The target is a DUF4440 domain-containing protein from Bacteroidota.

Target sequence: MKTTPVLQLHKELLAAIAAKNEPFLREHIRQEFLFTSANADVLNKEAFVKGFAMNPALKLPLFEPSGQQVIMVNETAIVTAVVHINIIRGNNAPEELWERITETYIQDKGQWKLLASQATFIRR

Starting antibody Fv, numbered sequentially along each chain: VH: DVQLQESGPGLVKPSQSLSLTCTVTGYSITSGGWWNWIRQFPGNELEWMGYIYSRGRTVYNPSLKSRISITRDTSKNQFFLQLNPVTTEDTATYYCARTPLFFLTLAYWGQGTLVTVSA VL: DIKMTQSPSLMSASPGEKVTMTCSASSSVYFVYWYQQKPRSSPKPWIYLTTVLTSGVPARFSGSGSGTSYSLTISSMEAEDAATYYCQQSDGNSRTFGAGTKLEIK

In silico complex, binder last:
């Protein structure tokens, strides 16, 4: 299997989060999706889409991945990346963060979809 | 899992200061989220009083702004409420609670402590 | 500040009845949050982001609404559902509660 389609989807999903592109997120994230935040909070698909990506109280002036690595096993892909984040939560001061993410993708009828994601803080 | 426990005097005289401690175990108060004080009056009305953010910024309910202070001791994993001066209208059950970064809900609550303000 | 008005303040339902209670905001909000409280207990998060059930909440509960009008619905009342339910708005840094709806079993 080639890695280019899953890497393209990974980049498109992070861009969709920053752009608040709800239709794209819902199309490419599995219903069974779980996200584990760097603070160890667990979000299902609905909480992730509504409470993080689409939340108007959260702004992401910077949300850019780099250093992607891909492992392919059968119809499963694991992507790791570093994400450079500027985030504004409500009226608080902006925060700059670096996180390492691990994402699990599964093929669903020939189309890659995100099944799981986990973040860990990187200290800088 | 994160646990929160309120402590402090149960009886305070009018015009004095109310001081409460929230002791947090199972999670560092600097690791993420908002650390809130909420009170519930004898008629069951809930009032959000304010929070201290994991990085130290505080936000207060405007109705309390001249009387409230929320502080913390990160080495003890505790945060504090001070309300000064108090009246009998400040009699309530006081809760501390955590808001995780993404949910914006008061997801974890202490068991509450009753504070009576009377002469 | 945004006032949250809950209605009714008190209601009763028999086992199996559908229950709907409402929460109105004085101006448009993004999301409403619901809490269940039983006597001698702290409030428990019940529904967040208007529609998402907290882990462990039975599927007979649902939340709905947008703008200024929101509802909590129980499709079929059970005895354990008797409690007081509070709605809350949280638009960034401010949090405002409704006065609560007390739900009793008949």
């Amino acid at each position: 299997m080639k890695t280019t389609p899953v890497l393209q989807l990974h980049k498109e999903l992070l861009a969709a989060i920053a752009a608040k592109n709800e239709p794209f997120l819902r199309e490419h994230i599995r219903q069974e999706f779980l996200f584990t935040s760097a603070n160890a909070d667990v979000l299902n698909k609905e909480a992730f889409v509504k409470g993080f990506a689409m939340n108007p109280a959260l702004k992401l002036p910077l949300f850019e991945p780099s250093g992607q690595q891909v492992i392919m096993v059968n119809e499963t892909a694991i992507v790791t990346a570093v994400v450079h984040i500027n985030i504004i939560r409500g009226n608080n001061a902006p925060e700059e963060l670096w996180e390492r993410i691990t994402e699990t993708y599964i093929q669903d009828k020939g189309q890659w979809k995100l099944l799981a994601s986990q973040a860990t803080f990187i200290r800088r | 899992d994160v646990q929160l426990q309120e402590s402090g005097p149960g009886l305070v005289k009018p015009s004095q200061s109310l001081s409460l401690t929230c002791t947090v175990t199972g999670y560092s108060i600097t690791s993420g989220g908002w650390w809130n004080w909420i009170r519930q009056f004898p008629g069951n009305e809930l009032e959000w009083m304010g929070y201290i953010y994991s990085r130290g910024r505080t936000v207060y309910n405007p109705s309390l702004k001249s009387r409230i202070s929320i502080t913390r001791d990160t080495s003890k994993n505790q945060f504090f409420l001070q309300l000064n001066p108090v009246t009998t209208e400040d009699t309530a059950t006081y809760y501390c609670a955590r808001t995780p970064l993404f949910f914006l809900t008061l997801a974890y609550w202490g068991q509450g402590t009753l504070v009576t303000v009377s002469a | 500040d945004i006032k949250m008005t809950q209605s009714p303040s008190l209601m009763s339902a028999s086992p199996g009845e559908k229950v709907t209670m409402t929460c109105s905001a004085s101006s448009s909000v993004y999301f409403v949050y619901w809490y269940q409280q039983k006597p001698r207990s702290s409030p428990k998060p019940w529904i967040y982001l208007t529609t998402v059930l907290t882990s462990g909440v039975p599927a007979r509960f649902s939340g709905s609404g947008s703008g200024t009008s929101y509802s909590l619905t129980i499709s079929s009342m059970e005895a354990e559902d008797a409690a007081t339910y509070y709605c809350q708005q949280s638009d960034g840094n401010s949090r405002t509660f409704g006065a609560g709806t007390k739900l009793e079993i008949k």

All structures and outcomes here are computed predictions, with no measured affinity behind them.

## Mutant 1

The changes are heavy tyrosine 53 to aspartate and light threonine 51 to alanine. The tyrosine hydrogen-bonds to target Arg89 and Glu95, the threonine to target Lys50. The mutant is less likely to bind, by the model, and has no reliable pose. Aspartate may be repelled by Glu95, and alanine has no hydroxyl to offer Lys50.

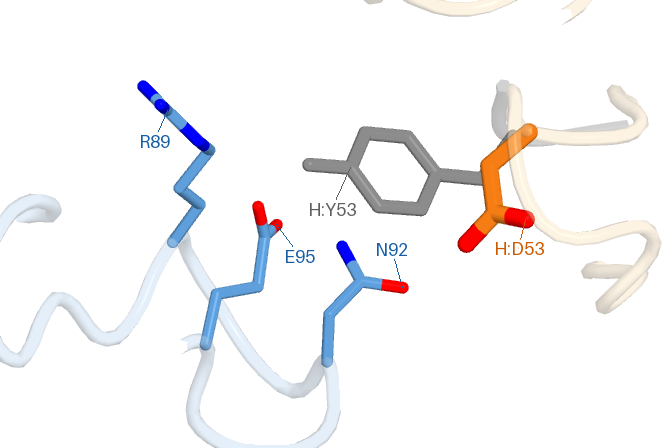
Heavy tyrosine 53 to aspartate, overlaid on the template near target Arg89 and Glu95, with the old side chain gray, the new orange and target residues blue. Only one of the repeated predictions is pictured each time, with dashes for its possible hydrogen bonds; a bond that most other predictions lack is treated as absent in the text.

## Mutant 2

Here the changes are heavy arginine 57 to phenylalanine and heavy leucine 101 to phenylalanine. Arg57 hydrogen-bonds to target Asn91 and Asn92, while Leu101 rests against target Asn39 and Arg89. The pair ranks lower, with uncertain placement. Phenylalanine cannot replace those hydrogen bonds and may be too bulky at 101.

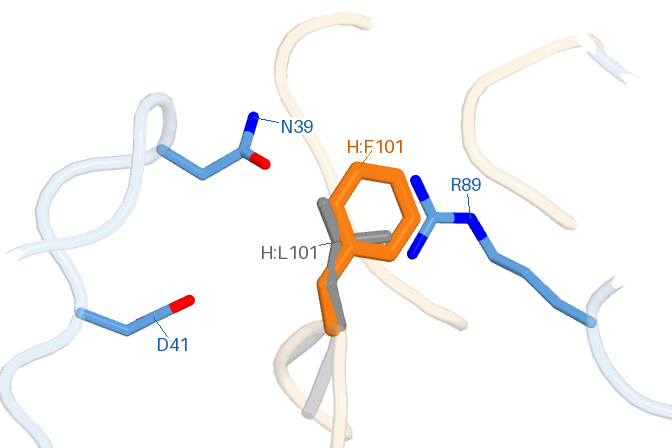
Heavy leucine 101 to phenylalanine, with target Asn39, Asp41 and Arg89.

## Mutant 3

This mutant combines heavy arginine 55 to glutamate, light valine 52 to alanine and light glycine 92 to lysine. The original residues respectively form a salt bridge with target Glu95, contact target Glu46 and graze target Gly90. Binding is predicted to be greatly impaired. No dependable pose emerges, but placing an acid opposite Glu95 is a plausible cause.

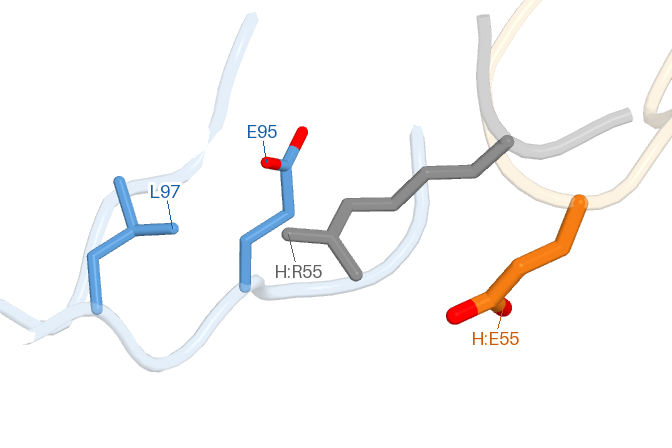
Heavy arginine 55 to glutamate, overlaid on the template beside target Glu95 and Leu97.

## Mutant 4

Heavy arginine 55 to asparagine comes with light phenylalanine 31 to isoleucine. The arginine pairs with target Glu95, and the ring lies against target Asn55 and Pro56. The mutant ranks far lower and is not confidently placed. Losing the charge pair, the flat face against proline, or both could explain this.

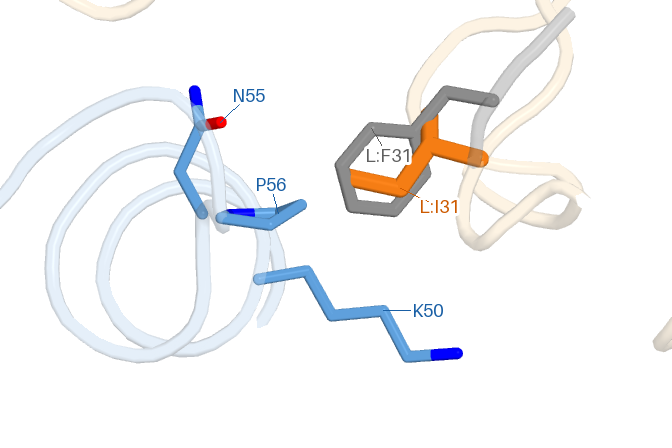
Light phenylalanine 31 to isoleucine, with target Lys50, Asn55 and Pro56.

## Mutant 5

The changes are heavy tyrosine 27 to methionine, heavy leucine 101 to arginine and light leucine 49 to methionine. Tyr27 hydrogen-bonds to target Asn39, Leu101 contacts target Asn39 and Arg89, and Leu49 touches target Ala47, Lys50 and Gly51. By the model, binding is much less likely. The pose is unresolved, though the missing hydroxyl and a positive charge beside Arg89 are both suspects.

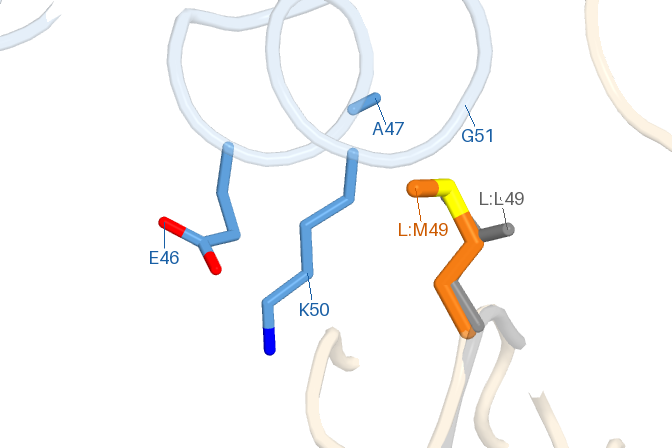
Light leucine 49 to methionine, overlaid on the template near target Ala47, Lys50 and Gly51.

## Mutant 6

Heavy arginine 55 to tyrosine replaces the salt-bridge partner of target Glu95, and light tyrosine 30 to methionine replaces a ring against target Pro56. Together they are predicted to impair binding severely, leaving no trustworthy pose. Giving up the positive charge at 55 is again a possible cause.

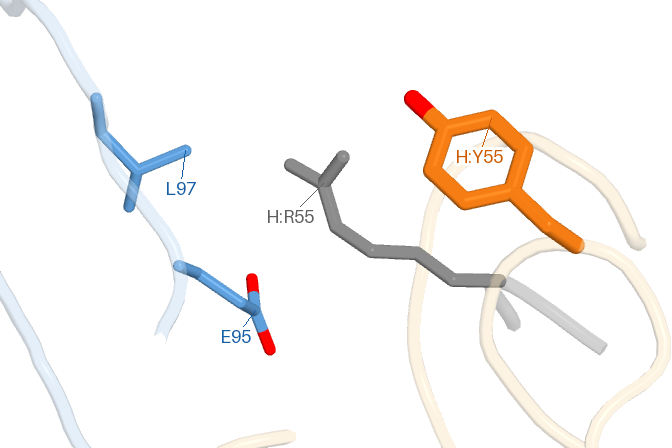
Heavy arginine 55 to tyrosine, overlaid on the template beside target Glu95 and Leu97.

## Mutant 7

Light tyrosine 48 to arginine, in the framework, accompanies light leucine 49 to valine. Both original residues contact Ala47 on a target helix, and the leucine also reaches Lys50 and Gly51. The result ranks far lower, without a settled pose. Arginine may suit a helix face bearing alanine, glycine and lysine poorly.

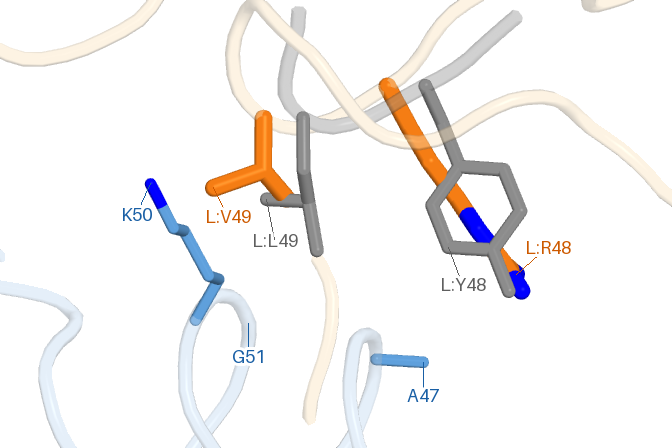
Light tyrosine 48 to arginine and leucine 49 to valine, with target Ala47, Lys50 and Gly51.

## Mutant 8

This mutant makes heavy arginine 57 to asparagine, heavy leucine 101 to valine and light threonine 51 to aspartate. On the target, Arg57 bonds to Asn91 and Asn92, Leu101 meets Asn39 and Arg89, and Thr51 bonds to Lys50. The combination is predicted to improve binding and becomes the template.

Asn57 keeps a hydrogen bond to Asn92, Val101 only brushes the target, and Asp51 forms a salt bridge with Lys50. Light Val52 leaves target Glu46. The new charge pair may help, but no change is tested alone.

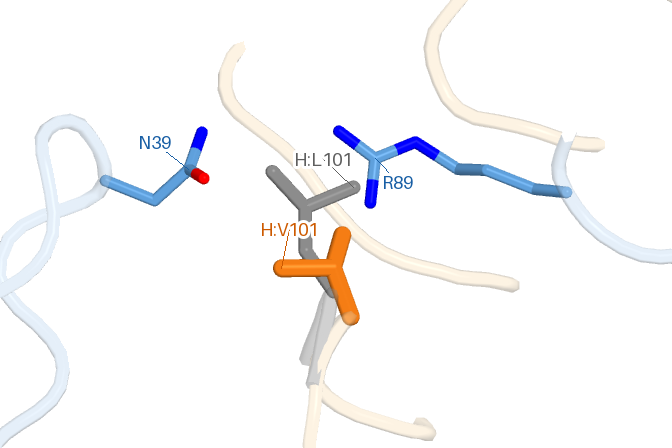
Heavy leucine 101 to valine, with target Asn39 and Arg89.

## Mutant 9

Heavy arginine 55 to tryptophan joins heavy phenylalanine 103 to methionine. The arginine pairs with target Glu95, and the phenylalanine, in CDR-H3, contacts target Leu43 and Ala47. The model finds this mutant less likely to bind. Trp55 lies against Glu95 without a salt bridge, and Met103 has no stable contact. Either loss could account for the decline.

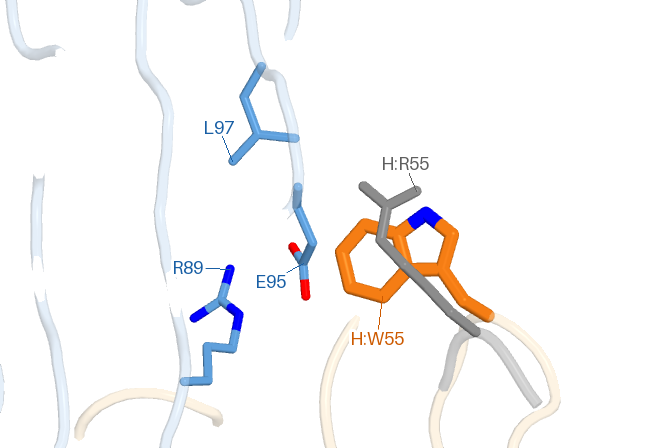
Heavy arginine 55 to tryptophan, with target Arg89, Glu95 and Leu97.

## Mutant 10

The changes are light tyrosine 30 to serine and light leucine 49 to threonine. Tyr30 rests on target Pro56, and Leu49 on target Lys50 and Gly51. The mutant ranks far higher and is the new template.

The pose shifts: Ser30 has no lasting contact, while Thr49 now meets Pro56. Heavy Tyr27 gains contact with target Asp41, and heavy Trp34 and Tyr51 engage target Asn92. Heavy Asn57 loses its bond to Asn92, and heavy Tyr53 its bond to target Arg89. Small polar side chains may let the antibody settle differently, whereas the earlier methionine and valine substitutions, made alongside other changes, ranked lower.

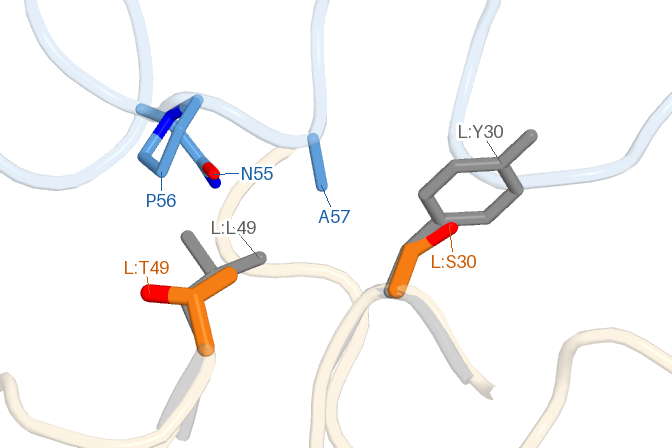
Light tyrosine 30 to serine and leucine 49 to threonine near target Asn55, Pro56 and Ala57, with the old binder overlaid on the new pose.

## Mutant 11

Heavy tyrosine 53 to histidine, heavy leucine 104 to tyrosine and light threonine 49 to histidine are made together. On the target, Tyr53 bonds to Glu95, Leu104 nestles against Ala57, Leu58 and Arg89, and Thr49 touches Pro56. Predicted binding is greatly impaired, and placement is unreliable. The larger rings at 104 and 49 may crowd the interface.

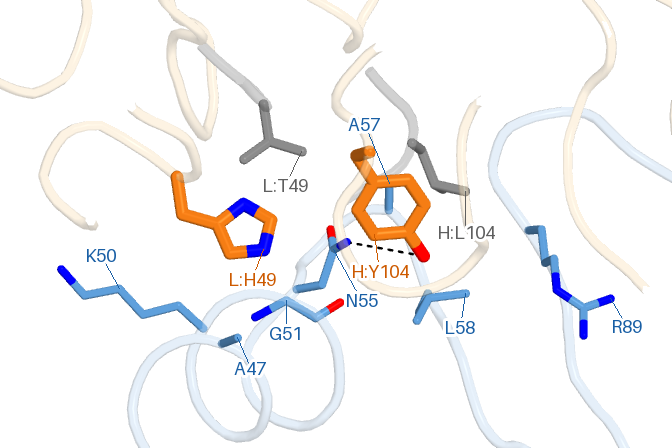
Heavy leucine 104 to tyrosine and light threonine 49 to histidine, with target residues including Gly51, Ala57, Leu58 and Arg89.

## Mutant 12

Heavy serine 54 to tyrosine is paired with heavy arginine 55 to phenylalanine. The serine has no regular target contact, while the arginine keeps its salt bridge to target Glu95. This mutant is much less likely to bind, by the model. It has no convincing pose, and like the other mutants lacking Arg55, it probably suffers from losing that charge pair.

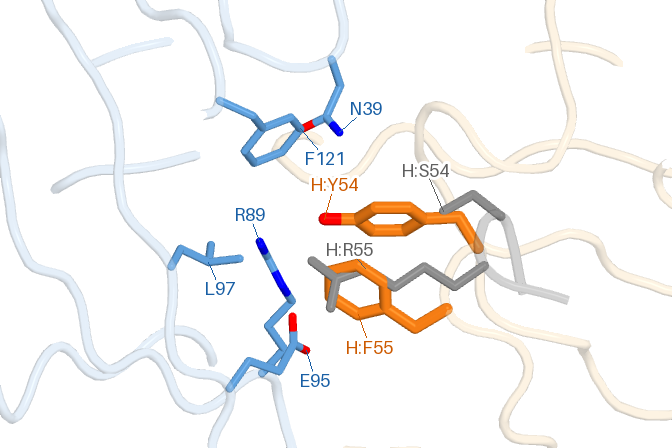
Heavy serine 54 to tyrosine and arginine 55 to phenylalanine, with target Asn39, Glu95, Leu97 and Phe121.

## Mutant 13

The heavy chain takes tyrosine 27 to isoleucine, tyrosine 51 to serine and phenylalanine 103 to leucine. Tyr27 bonds to target Asn39 and Asp41, and Tyr51 to target Asn92. Phe103 lies on target Ala47 and Gly51, its backbone bonding to Gly51 and Asn55. The mutant ranks far lower, with its pose in doubt. The shorter replacements probably cannot reach the same partners.

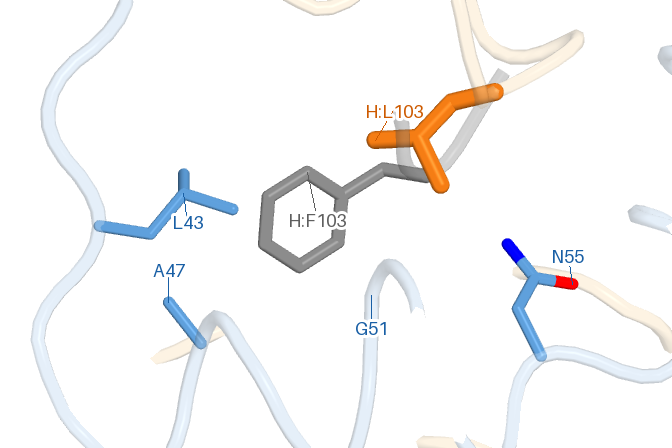
Heavy phenylalanine 103 to leucine, overlaid on the template near target Leu43, Ala47, Gly51 and Asn55.

## Mutant 14

The changes are heavy phenylalanine 102 to arginine, heavy phenylalanine 103 to leucine and light arginine 95 to glutamine. Phe102 sits among target Phe35, Ser37, Leu43 and Phe52, Phe103 lies along target Ala47 and Gly51, and Arg95 skims target Asn92. They are predicted to impair binding sharply.

In a different pose, Arg102 still touches Phe35 and Phe52 and forms a salt bridge with target Glu99. Leu103 moves to target Asp41 and Leu43, and Gln95 grazes target Arg89. The new salt bridge apparently cannot make up for the lost aromatic packing.

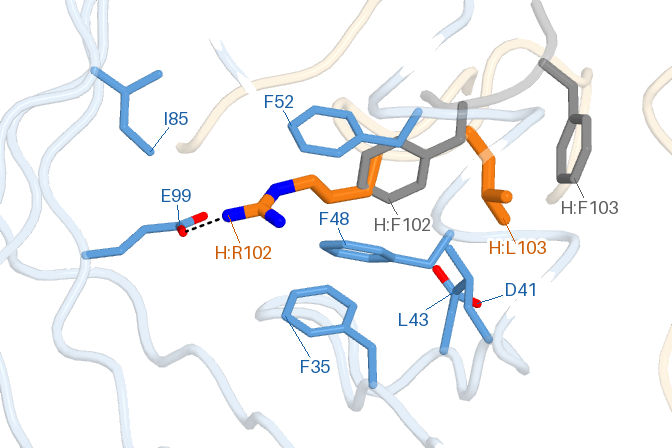
Heavy phenylalanine 102 to arginine and phenylalanine 103 to leucine, with target Phe35, Leu43, Phe52 and Glu99.

## Mutant 15

Heavy serine 54 to tyrosine returns, now with light asparagine 93 to aspartate. Neither original residue contacts the target consistently. By the model, the mutant is more likely to bind, and it becomes the template.

Tyr54 lightly touches target Asn39, Glu95 and Phe121, while Asp93 makes no stable contact, so the contacts do little to explain the gain. Tolerance of Tyr54 here points to the loss of Arg55 as the problem in mutant 12.

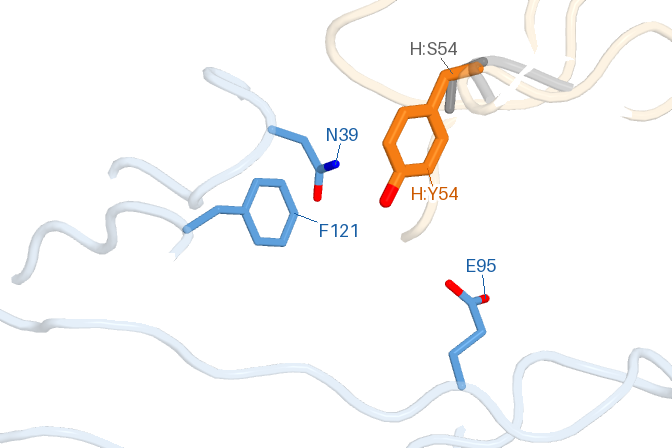
Heavy serine 54 to tyrosine, with target Asn39, Glu95 and Phe121.

## Mutant 16

Heavy tyrosine 54 to asparagine accompanies heavy valine 101 to aspartate. Tyr54 brushes target Asn39, Glu95 and Phe121. Val101 now fits against target Asn39 and Arg89, its backbone bonding to Arg89. The pair ranks far lower.

Asn54 loses contact, while Asp101 hydrogen-bonds to Asn39 and forms a salt bridge with Arg89. Light Asp51 regains its salt bridge to target Lys50, but heavy Tyr27, Phe103 and Leu104 each lose contacts. Burying a charge at 101 may cost more than these salt bridges return.

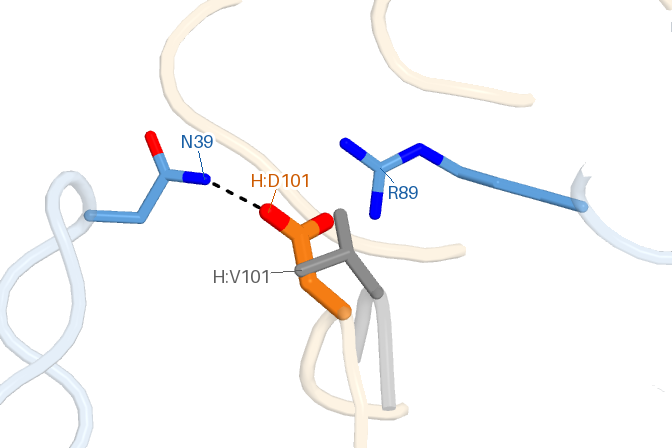
Heavy valine 101 to aspartate, with target Asn39 and Arg89.

## Mutant 17

The changes are heavy phenylalanine 102 to asparagine and heavy phenylalanine 103 to isoleucine. The first ring contacts target Phe35, Ser37, Leu43 and Phe52, the second Leu43, Ala47 and Gly51. Binding becomes much less likely, by the model. Asn102 retains Phe52 and bonds to target Arg89, while Ile103 keeps only Leu43. Smaller side chains probably leave this hydrophobic patch underfilled.

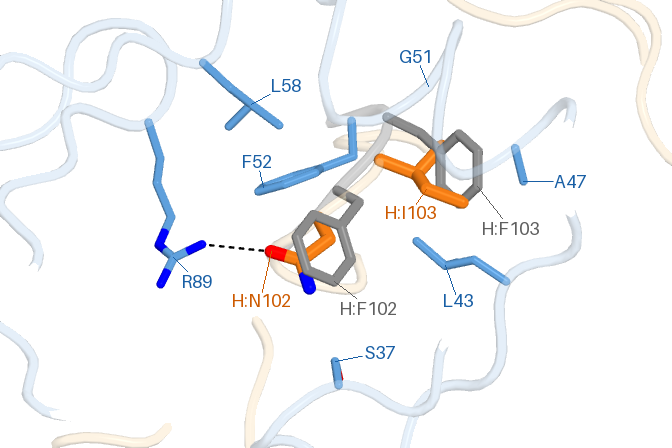
Heavy phenylalanine 102 to asparagine and phenylalanine 103 to isoleucine, with target Leu43, Gly51, Phe52 and Arg89.

## What this target wants

The best design is mutant 15, which ranks far higher than the start and has a confidently predicted interface. It carries heavy Tyr54, Asn57 and Val101 with light Ser30, Thr49, Asp51 and Asp93.

Final sequence: VH: DVQLQESGPGLVKPSQSLSLTCTVTGYSITSGGWWNWIRQFPGNELEWMGYIYYRGNTVYNPSLKSRISITRDTSKNQFFLQLNPVTTEDTATYYCARTPVFFLTLAYWGQGTLVTVSA VL: DIKMTQSPSLMSASPGEKVTMTCSASSSVSFVYWYQQKPRSSPKPWIYTTDVLTSGVPARFSGSGSGTSYSLTISSMEAEDAATYYCQQSDGDSRTFGAGTKLEIK

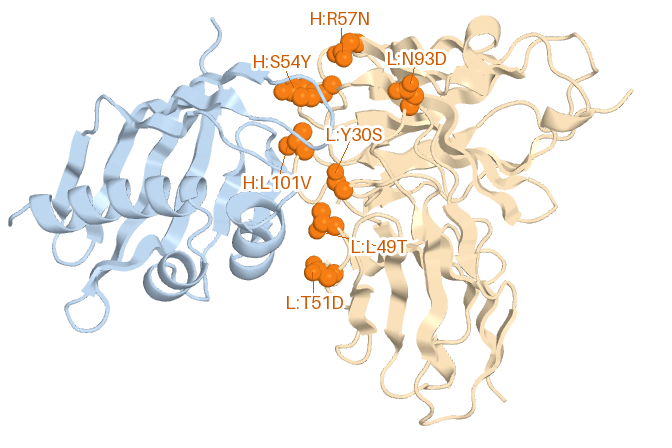
The final complex, with the target pale blue, the binder pale orange and changed side chains as orange spheres.

The predictions favor a hydrophobic CDR-H3: heavy Phe102 against target Phe35, Leu43 and Phe52, Phe103 along the helix at Ala47 and Gly51, and Leu104 at Ala57 and Leu58. Heavy 101 appears to need a compact, uncharged side chain beside target Asn39 and Arg89.

Around that core, they favor heavy Arg55 and Tyr53 facing target Glu95, heavy Tyr27 and Arg98 at target Asn39 and Asp41, and heavy Tyr51 at target Asn92. The light chain does best with Phe31 on target Pro56, Tyr48 at target Gly51 and small polar residues at 30 and 49.

Because every mutant combines changes, these preferences remain inferences. The predictions argue against replacing heavy Arg55, shrinking the CDR-H3 phenylalanines, or putting charge at heavy 101 or 102, even where it makes a new salt bridge.